# Designing a nanobody against a bacterial cytochrome c domain-containing protein

The target was a cytochrome c domain-containing protein from Bacteria.

Target sequence: MYLFYESEEIFMKKLTMYALLATSSLLASHSALAAGDKDKGKQLFQICANCHGEKARGNSDTKAPQLAGQYDWYLITQLKNFKAGIRGSDPKDINGATMRPMAMTLADDQAIEDVVAYITSMKPVKH

Starting nanobody, numbered sequentially along the chain: QVQLVESGGGSAQPGGSLRLSCAVSGSKDNIQALGWFRQAPGKQRELVARIITANEYINYADSVKGRFTISRDNGWNTVYLQSNSLKPEDSAVYYCNVLRWDLRRLAYSDYWGQGTQVTVSS

Modelled complex:
């Protein structure tokens, strides 16, 4: 009778310990992904500046919009959409078709995070 | 005009190495980036590695980090891709690419080589 109860208690304590370890691993894996590196982003931005301006304030001559002051989640989404062909694939989208090859020069999601962190560190101007 | 000629492709076993070369000739003014793309059958062409000339910043695809190394000679006449620890997933046509800024058009021009096949046995 007693060994019976102790076995169940020990089993439940082991399950609780395993659950805590599993949740700790999941939390640790989520904590590392979000930060863009502004210094790497600045380096990547070198080729963007010819169209968007060195301060990301846009240029009507290139039809490149201002990016400084824009939400980081919007910039990330647009760069991913260009890479995937959701934007810039329709022949009627002339300016998007110009932008898509540039977005494809960002090799991975970390490069997108890095360049966006740099862009959002710059101040917009009123056009 | 920029001309690009790739070499060094071929067959490898898994875990093997290949060194790709790209000879760059013609007008090199306003070259902003040089790099390597690849295209496997049925897939979009994807960036493998790129050097930005102004700051020599290198951007690698996550799938090749730690295995592939892009480099160049002193005069930017040759760009290399040292491809180590090759996997069957690396099998593709590899293209050299140059991105050149055209001041009159206010736009980039892409220049491409003909490509070199890399085949890693499964």
């Amino acid at each position: 009778m007693y060994l019976f109860y102790e076995s169940e208690e020990i089993f439940m304590k082991k399950l609780t310990m395993y659950a805590l370890l599993a949740t700790s691993s999941l939390l640790a894996s989520h904590s590392a992904l979000a930060a863009g590196d502004k210094d790497k982003g600045k380096q990547l931005f070198q080729i963007c500046a010819n169209c968007h301006g060195e301060k990301a304030r846009g240029n009507s001559d290139t039809k490149a919009p201002q990016l400084a002051g824009q939400y980081d989640w919007y910039l990330i989404t647009q760069l991913k959409n260009f890479k995937a062909g959701i934007r810039g694939s329709d022949p009627k989208d002339i300016n998007g078709a110009t932008m898509r090859p540039m977005a494809m020069t960002l090799a991975d999601d970390q490069a997108i995070e890095d360049v966006v962190a740099y862009i959002t560190s710059m101040k917009p101007v009123k056009h | 005009q920029v001309q690009l000629v790739e070499s060094g492709g071929g067959s490898a076993q898994p875990g093997g190495s290949l060194r790709l070369s790209c000879a760059v000739s013609g007008s090199k003014d306003n070259i902003q980036a040089l790099g390597w793309f690849r295209q496997a059958p049925g897939k979009q062409r994807e960036l493998v590695a790129r050097i930005i000339t102004a700051n020599e910043y290198i951007n690698y695809a996550d799938s090749v980090k730690g295995r592939f190394t892009i480099s160049r000679d002193n005069g930017w006449n040759t760009v290399y891709l040292q491809s180590n620890s090759l996997k069957p997933e690396d099998s593709a046509v590899y293209y050299c690419n140059v991105l050149r800024w055209d001041l009159r058009r206010l736009a980039y021009s892409d220049y491409w080589g003909q490509g070199t096949q890399v085949t890693v046995s499964s």

All structures and binding effects described here were predicted by computation, and none was measured in a laboratory.

## The CDR2 tip and the edge of CDR3

The first mutant carried A54S, in CDR2, where the binder's Ala54 lay against Gln46 on a target helix. Predicted binding was stronger, and the mutant became the parent sequence. Ser54 only grazed Gln46, while the binder's Asp62 lost its contact with the similarly charged target Asp108. A polar side chain may suit this spot, although the contacts did not clearly explain the gain.

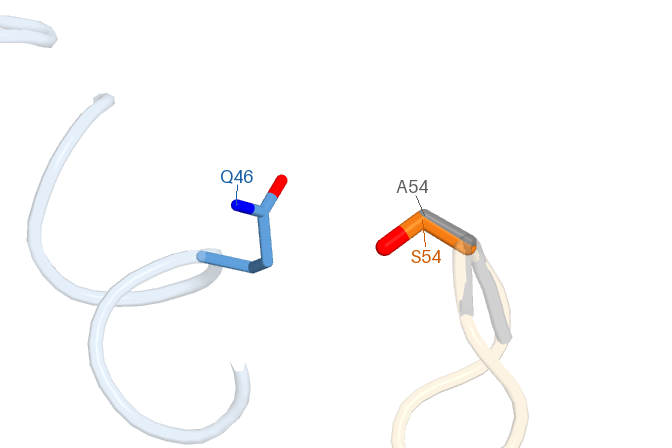
The A54S substitution near target Gln46, with the old side chain in gray, the new one in orange and target residues in blue. In every panel, a dashed line is a polar contact in that particular model; the text follows the consensus of the predictions, so the two can differ.

Next door, N55S shortened a binder asparagine that hydrogen-bonded to the backbone of target Gln43. This mutant came out behind in the prediction and was set aside. Ser55 bonded to the side chains of Gln43 and Gln46 instead, and the binder's Arg50 and Ser54 also gained hydrogen bonds. The lost bond to the relatively rigid backbone was probably worth more than these additions.

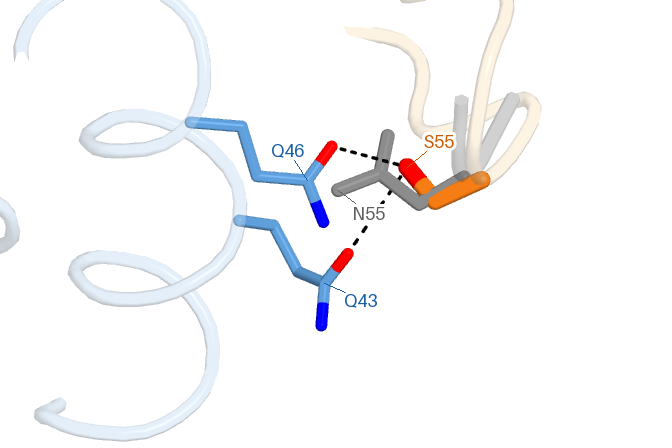
The N55S substitution with target Gln43 and Gln46.

In CDR3, D110E lengthened the binder's Asp110, which had no lasting contact with the target. The modelled interface improved, and the substitution was kept. Glu110 just reached target Pro101. Elsewhere, the binder's Arg50 gained hydrogen bonds to target Thr105, and Asn55 added one to the side chain of target Gln43. The extra reach may have helped the nanobody settle into position.

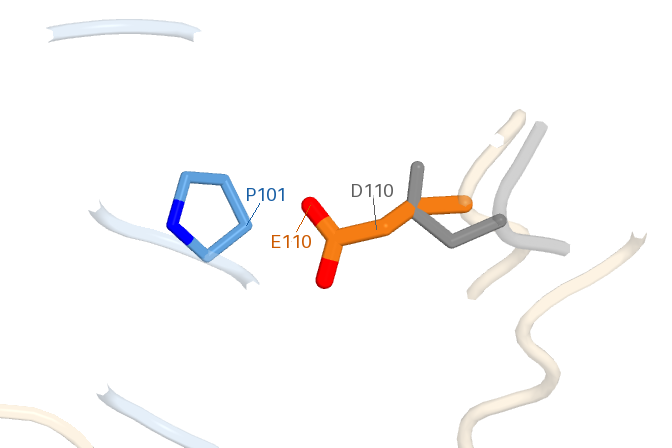
The D110E substitution with target Pro101.

N55R placed a long, positive side chain where the binder's Asn55 now engaged both backbone and side chain of target Gln43. Predicted binding was weaker, so asparagine stayed. Arg55 merely brushed Gln43, the binder's Ile52 shifted from target Ile47 to Gln46, and its Asn59 lost hold of target Ala107. As with serine, the backbone bond to Gln43 was gone, suggesting that it helped to position CDR2.

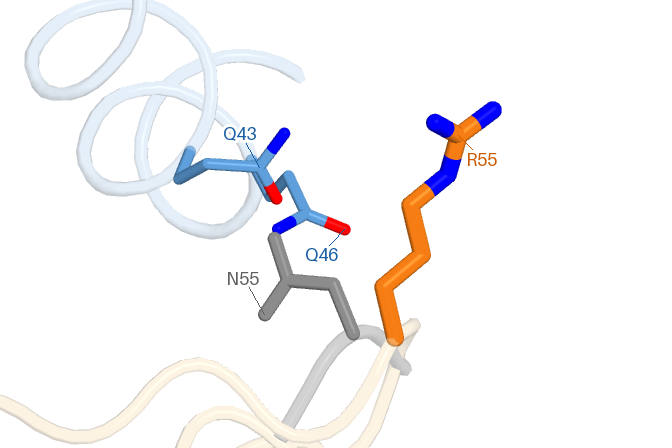
The N55R substitution with target Gln43 and Gln46.

## The flanks of CDR2 and the base of CDR3

R50Y/I58T changed two CDR2 residues together. The binder's Arg50 rested against target Thr105 and hydrogen-bonded to its backbone and side chain, whereas Ile58 made no consistent contact. The pair came out ahead in the prediction, and both substitutions entered the parent sequence. Tyr50 still lay against Thr105, without the hydrogen bonds, and Thr58 stayed clear of the target. A neutral ring may be easier to bury here than a charge, but neither substitution was tested alone, so the credit could not be divided.

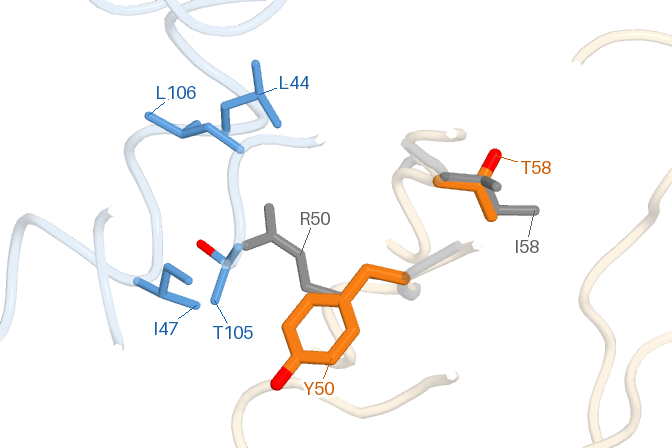
The R50Y/I58T substitutions with target Leu44, Ile47, Thr105 and Leu106.

Y57F removed the hydroxyl from the binder's Tyr57, which lay across Lys40, Gln43 and Leu44 of the target helix. Predicted binding was essentially unchanged, and the parent sequence was retained. Phe57 touched the same residues, implying that the ring did the work and the hydroxyl added little.

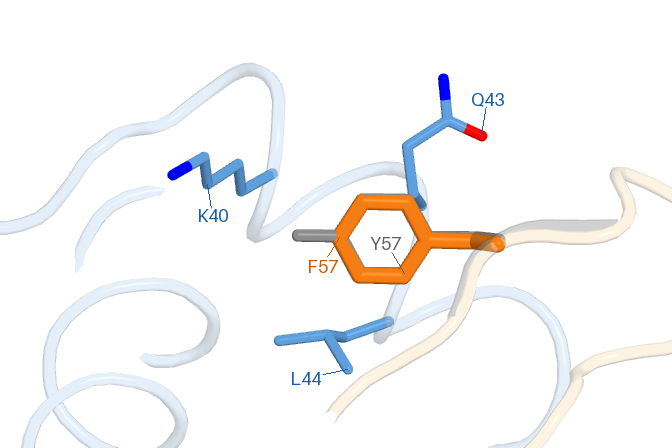
The Y57F substitution with target Lys40, Gln43 and Leu44.

At the base of CDR3, L99A trimmed the binder's Leu99, a hydrophobic partner of target Met102. The mutant finished level with the parent sequence in the prediction and was not adopted. Ala99 made only faint contact with Met102. Target Asn50 also lost a hydrogen bond from the binder's Gln32 and its close fit against the binder's Tyr108. Evidently these losses could be absorbed, and the full bulk of leucine was not required.

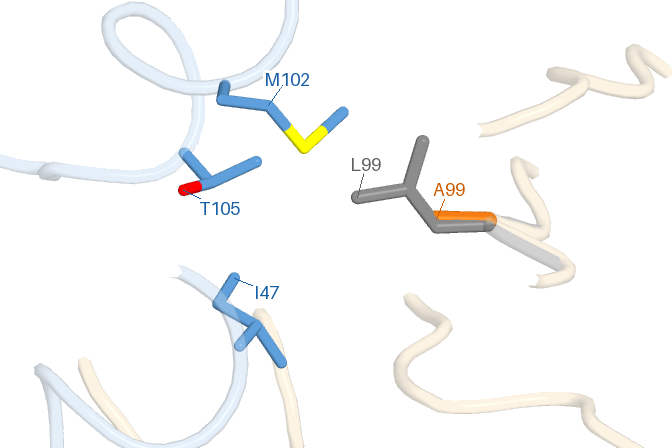
The L99A substitution with target Ile47, Met102 and Thr105.

S54N introduced an amide where the binder's Ser54 skimmed target Gln46. The modelled interface neither improved nor deteriorated, and serine remained. Asn54 did form a hydrogen bond to Gln46, but such a bond may gain little when both partners could otherwise bond to water.

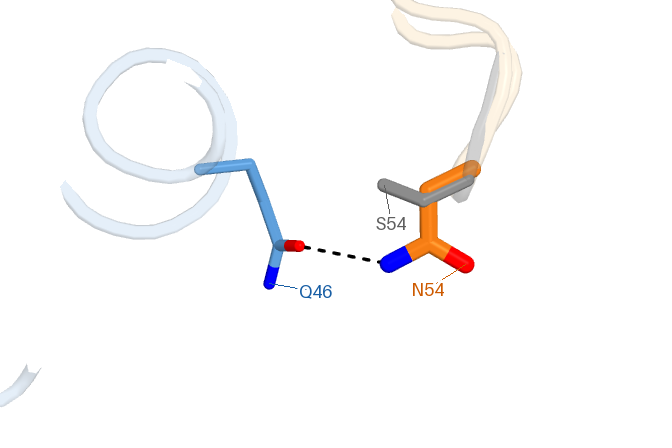
The S54N substitution with target Gln46.

## The surface around target Ile47 and Asn50

Y108K replaced a well-connected CDR3 residue. The binder's Tyr108 nestled against target Ile47, Asn50 and Met102, with hydrogen bonds to the Ile47 backbone and the Asn50 side chain. Predicted binding was far weaker, and the mutant was discarded. Lys108 found no stable partner, and the binder's Trp101 lost contact with Asn50. Some new contacts appeared elsewhere but did not compensate. A flexible, charged chain apparently could not replace a ring that both covered nonpolar surface and held a hydroxyl in place.

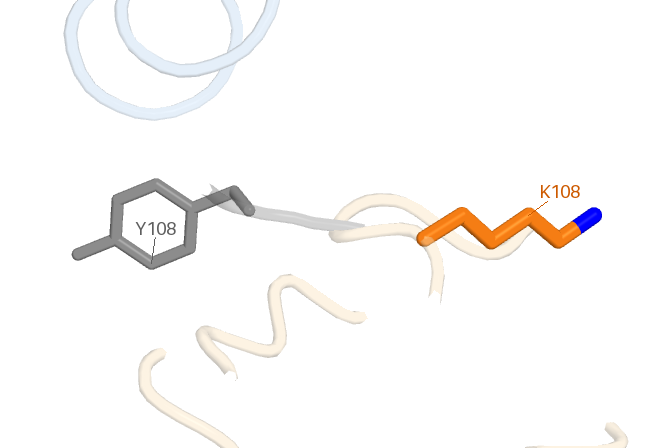
The Y108K substitution, with the old binder superimposed on the new pose and no target residue near enough to be drawn.

In CDR1, A33S added a hydroxyl to the binder's Ala33, which lightly touched target Ile47. The modelled interface deteriorated, so alanine was kept. Ser33 made no persistent contact, the neighboring Gln32 lost its hydrogen bond to target Asn50, and the binder's Asp62 again pressed against target Asp108. A polar group was probably a poor match for the hydrocarbon side chain of Ile47.

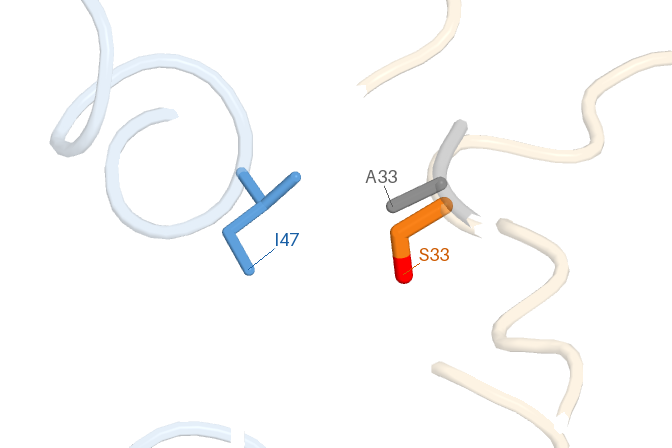
The A33S substitution with target Ile47.

## Residues along the target's Lys40 to Cys51 stretch

Q32Y/N55L exchanged two binder amides for larger residues. Gln32 in CDR1 had hydrogen-bonded to target Asn50, and Asn55 to target Gln43. The mutant fell far behind in the prediction and was dropped. No reliable binding arrangement emerged, so its contacts could not be interpreted. Leucine cannot reproduce asparagine's side-chain hydrogen bonds, and tyrosine may have been too bulky, but either or both could have been responsible.

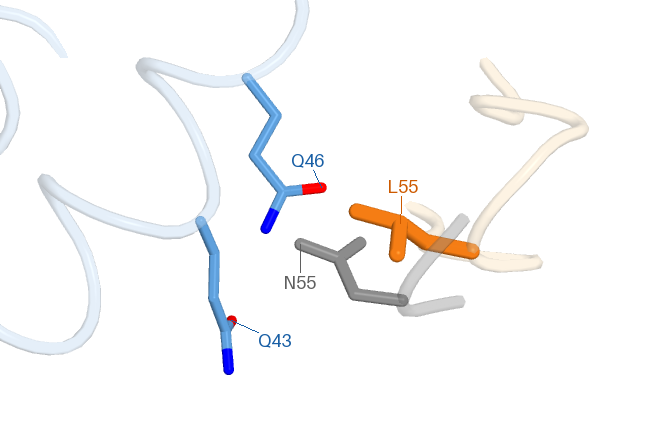
The N55L substitution of the double mutant, with target Gln43 and Gln46.

N55F/Y57H altered both the binder's hydrogen-bonding partner for target Gln43 and its ring over target Lys40, Gln43 and Leu44. The modelled interface deteriorated sharply, and the parent sequence stood. Phe55 leaned on Gln43 and Gln46 without hydrogen bonds. His57 bonded to Gln43 and still touched Leu44, but no longer reached Lys40. The missing backbone bond fitted the pattern at position 55, although the smaller, more polar ring at 57 may also have contributed.

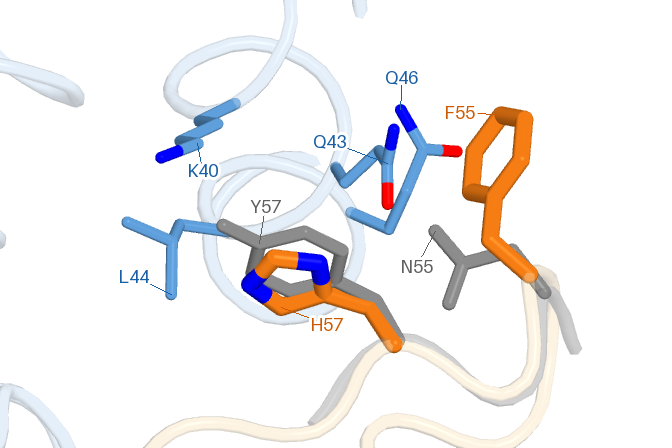
The N55F/Y57H substitutions with target Lys40, Gln43, Leu44 and Gln46.

## The target's loops and the adjoining helices

L106P put a proline into CDR3, where the binder's Leu106 made glancing contact with Asp61 and Thr62 in a target loop. Predicted binding stayed much the same, and the substitution was not carried forward. Pro106 still brushed Thr62, and the binder's Tyr108 gained a contact with target Cys51. This position seemed peripheral enough to accept a more constrained backbone.

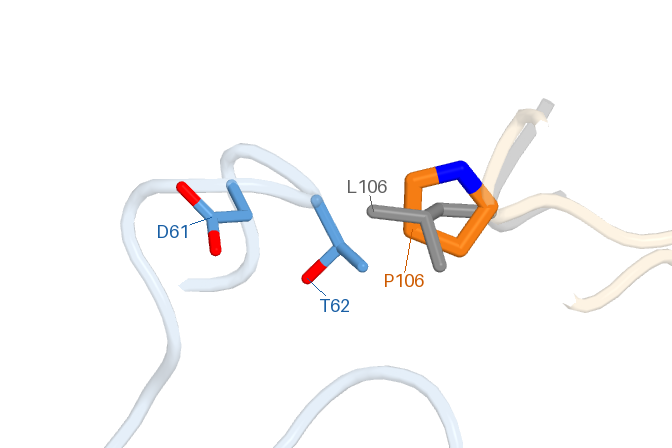
The L106P substitution with target Asp61 and Thr62.

N59F/L99Q combined changes in CDR2 and CDR3. The binder's Asn59 touched target Leu44 and hydrogen-bonded to the backbone of target Ala107, while Leu99 met target Met102. Much weaker binding was predicted, and neither substitution was kept. The complex could not be modelled with confidence. The earlier tolerance of Ala99 cast suspicion on Phe59, which is bulky and cannot supply the side-chain hydrogen bond. However, a polar glutamine beside methionine could be harmful where alanine was not.

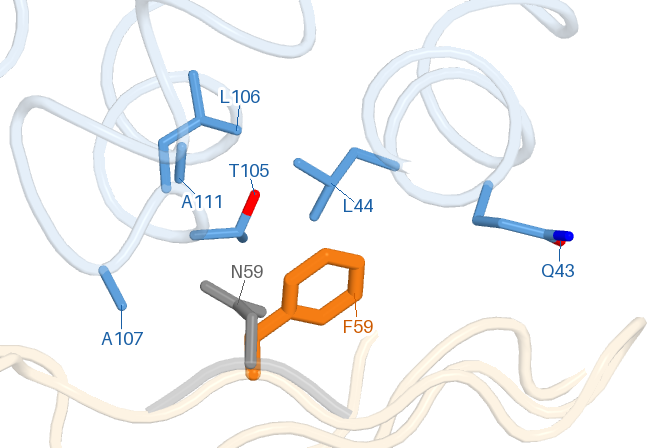
The N59F substitution, with the mutant superimposed on the earlier design's pose, alongside target Gln43, Leu44, Thr105, Leu106, Ala107 and Ala111.

Q32F/Y108W enlarged two binder residues that hydrogen-bonded to target Asn50, with Tyr108 also engaging target Ile47 and Met102. In the prediction the mutant came out far behind, and it was set aside. It yielded no dependable pose. Phenylalanine lacks the amide and tryptophan lacks the hydroxyl, so lost hydrogen bonds and crowding were both plausible causes, and the two substitutions could not be separated.

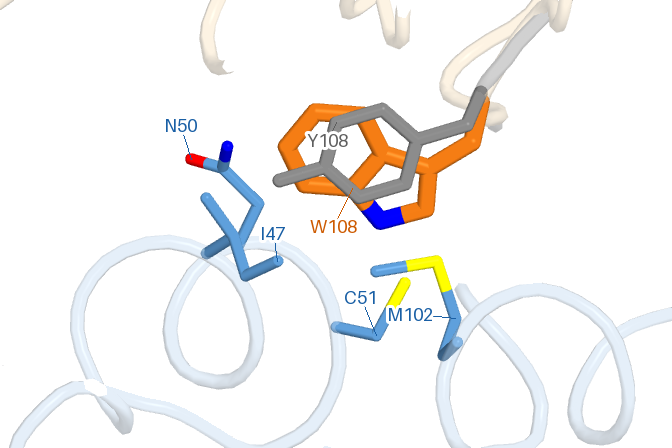
The Y108W substitution, with the mutant superimposed on the earlier design's pose, alongside target Ile47, Asn50, Cys51 and Met102.

## What the target favors

The best design carried R50Y/A54S/I58T/D110E. Its interface was confidently modelled, and its predicted binding was far stronger than that of the starting nanobody.

Final sequence: QVQLVESGGGSAQPGGSLRLSCAVSGSKDNIQALGWFRQAPGKQRELVAYIITSNEYTNYADSVKGRFTISRDNGWNTVYLQSNSLKPEDSAVYYCNVLRWDLRRLAYSEYWGQGTQVTVSS

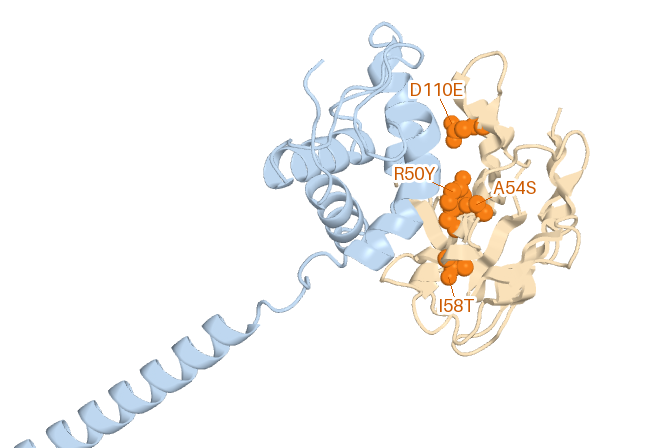
The whole final complex, with the target in pale blue, the binder in pale orange and the side chains that differ from the start as orange spheres.

The predictions favored a binder that covered the target's nonpolar surface and hydrogen-bonded to its backbone. The clearest preferences were for the binder's Tyr108, set against target Ile47, Asn50 and Met102, and its Asn55, bonded to target Gln43. Gln32 and Asn59 also supplied hydrogen bonds, although the case for keeping them rested on double mutants. The binder's Ile52, Trp101 and framework contacts, including the salt bridge from Lys65 to target Asp108, were never varied.

Elsewhere on the binder, the predictions favored tyrosine or phenylalanine at 57, alanine over serine at 33, serine or asparagine at 54, glutamate at 110, and Tyr50 together with Thr58. Position 99 tolerated alanine and position 106 tolerated proline. They argued against a positive charge in place of Tyr108, against giving up the backbone bond at 55, and against combinations that traded the interface amides for bulky, less polar side chains.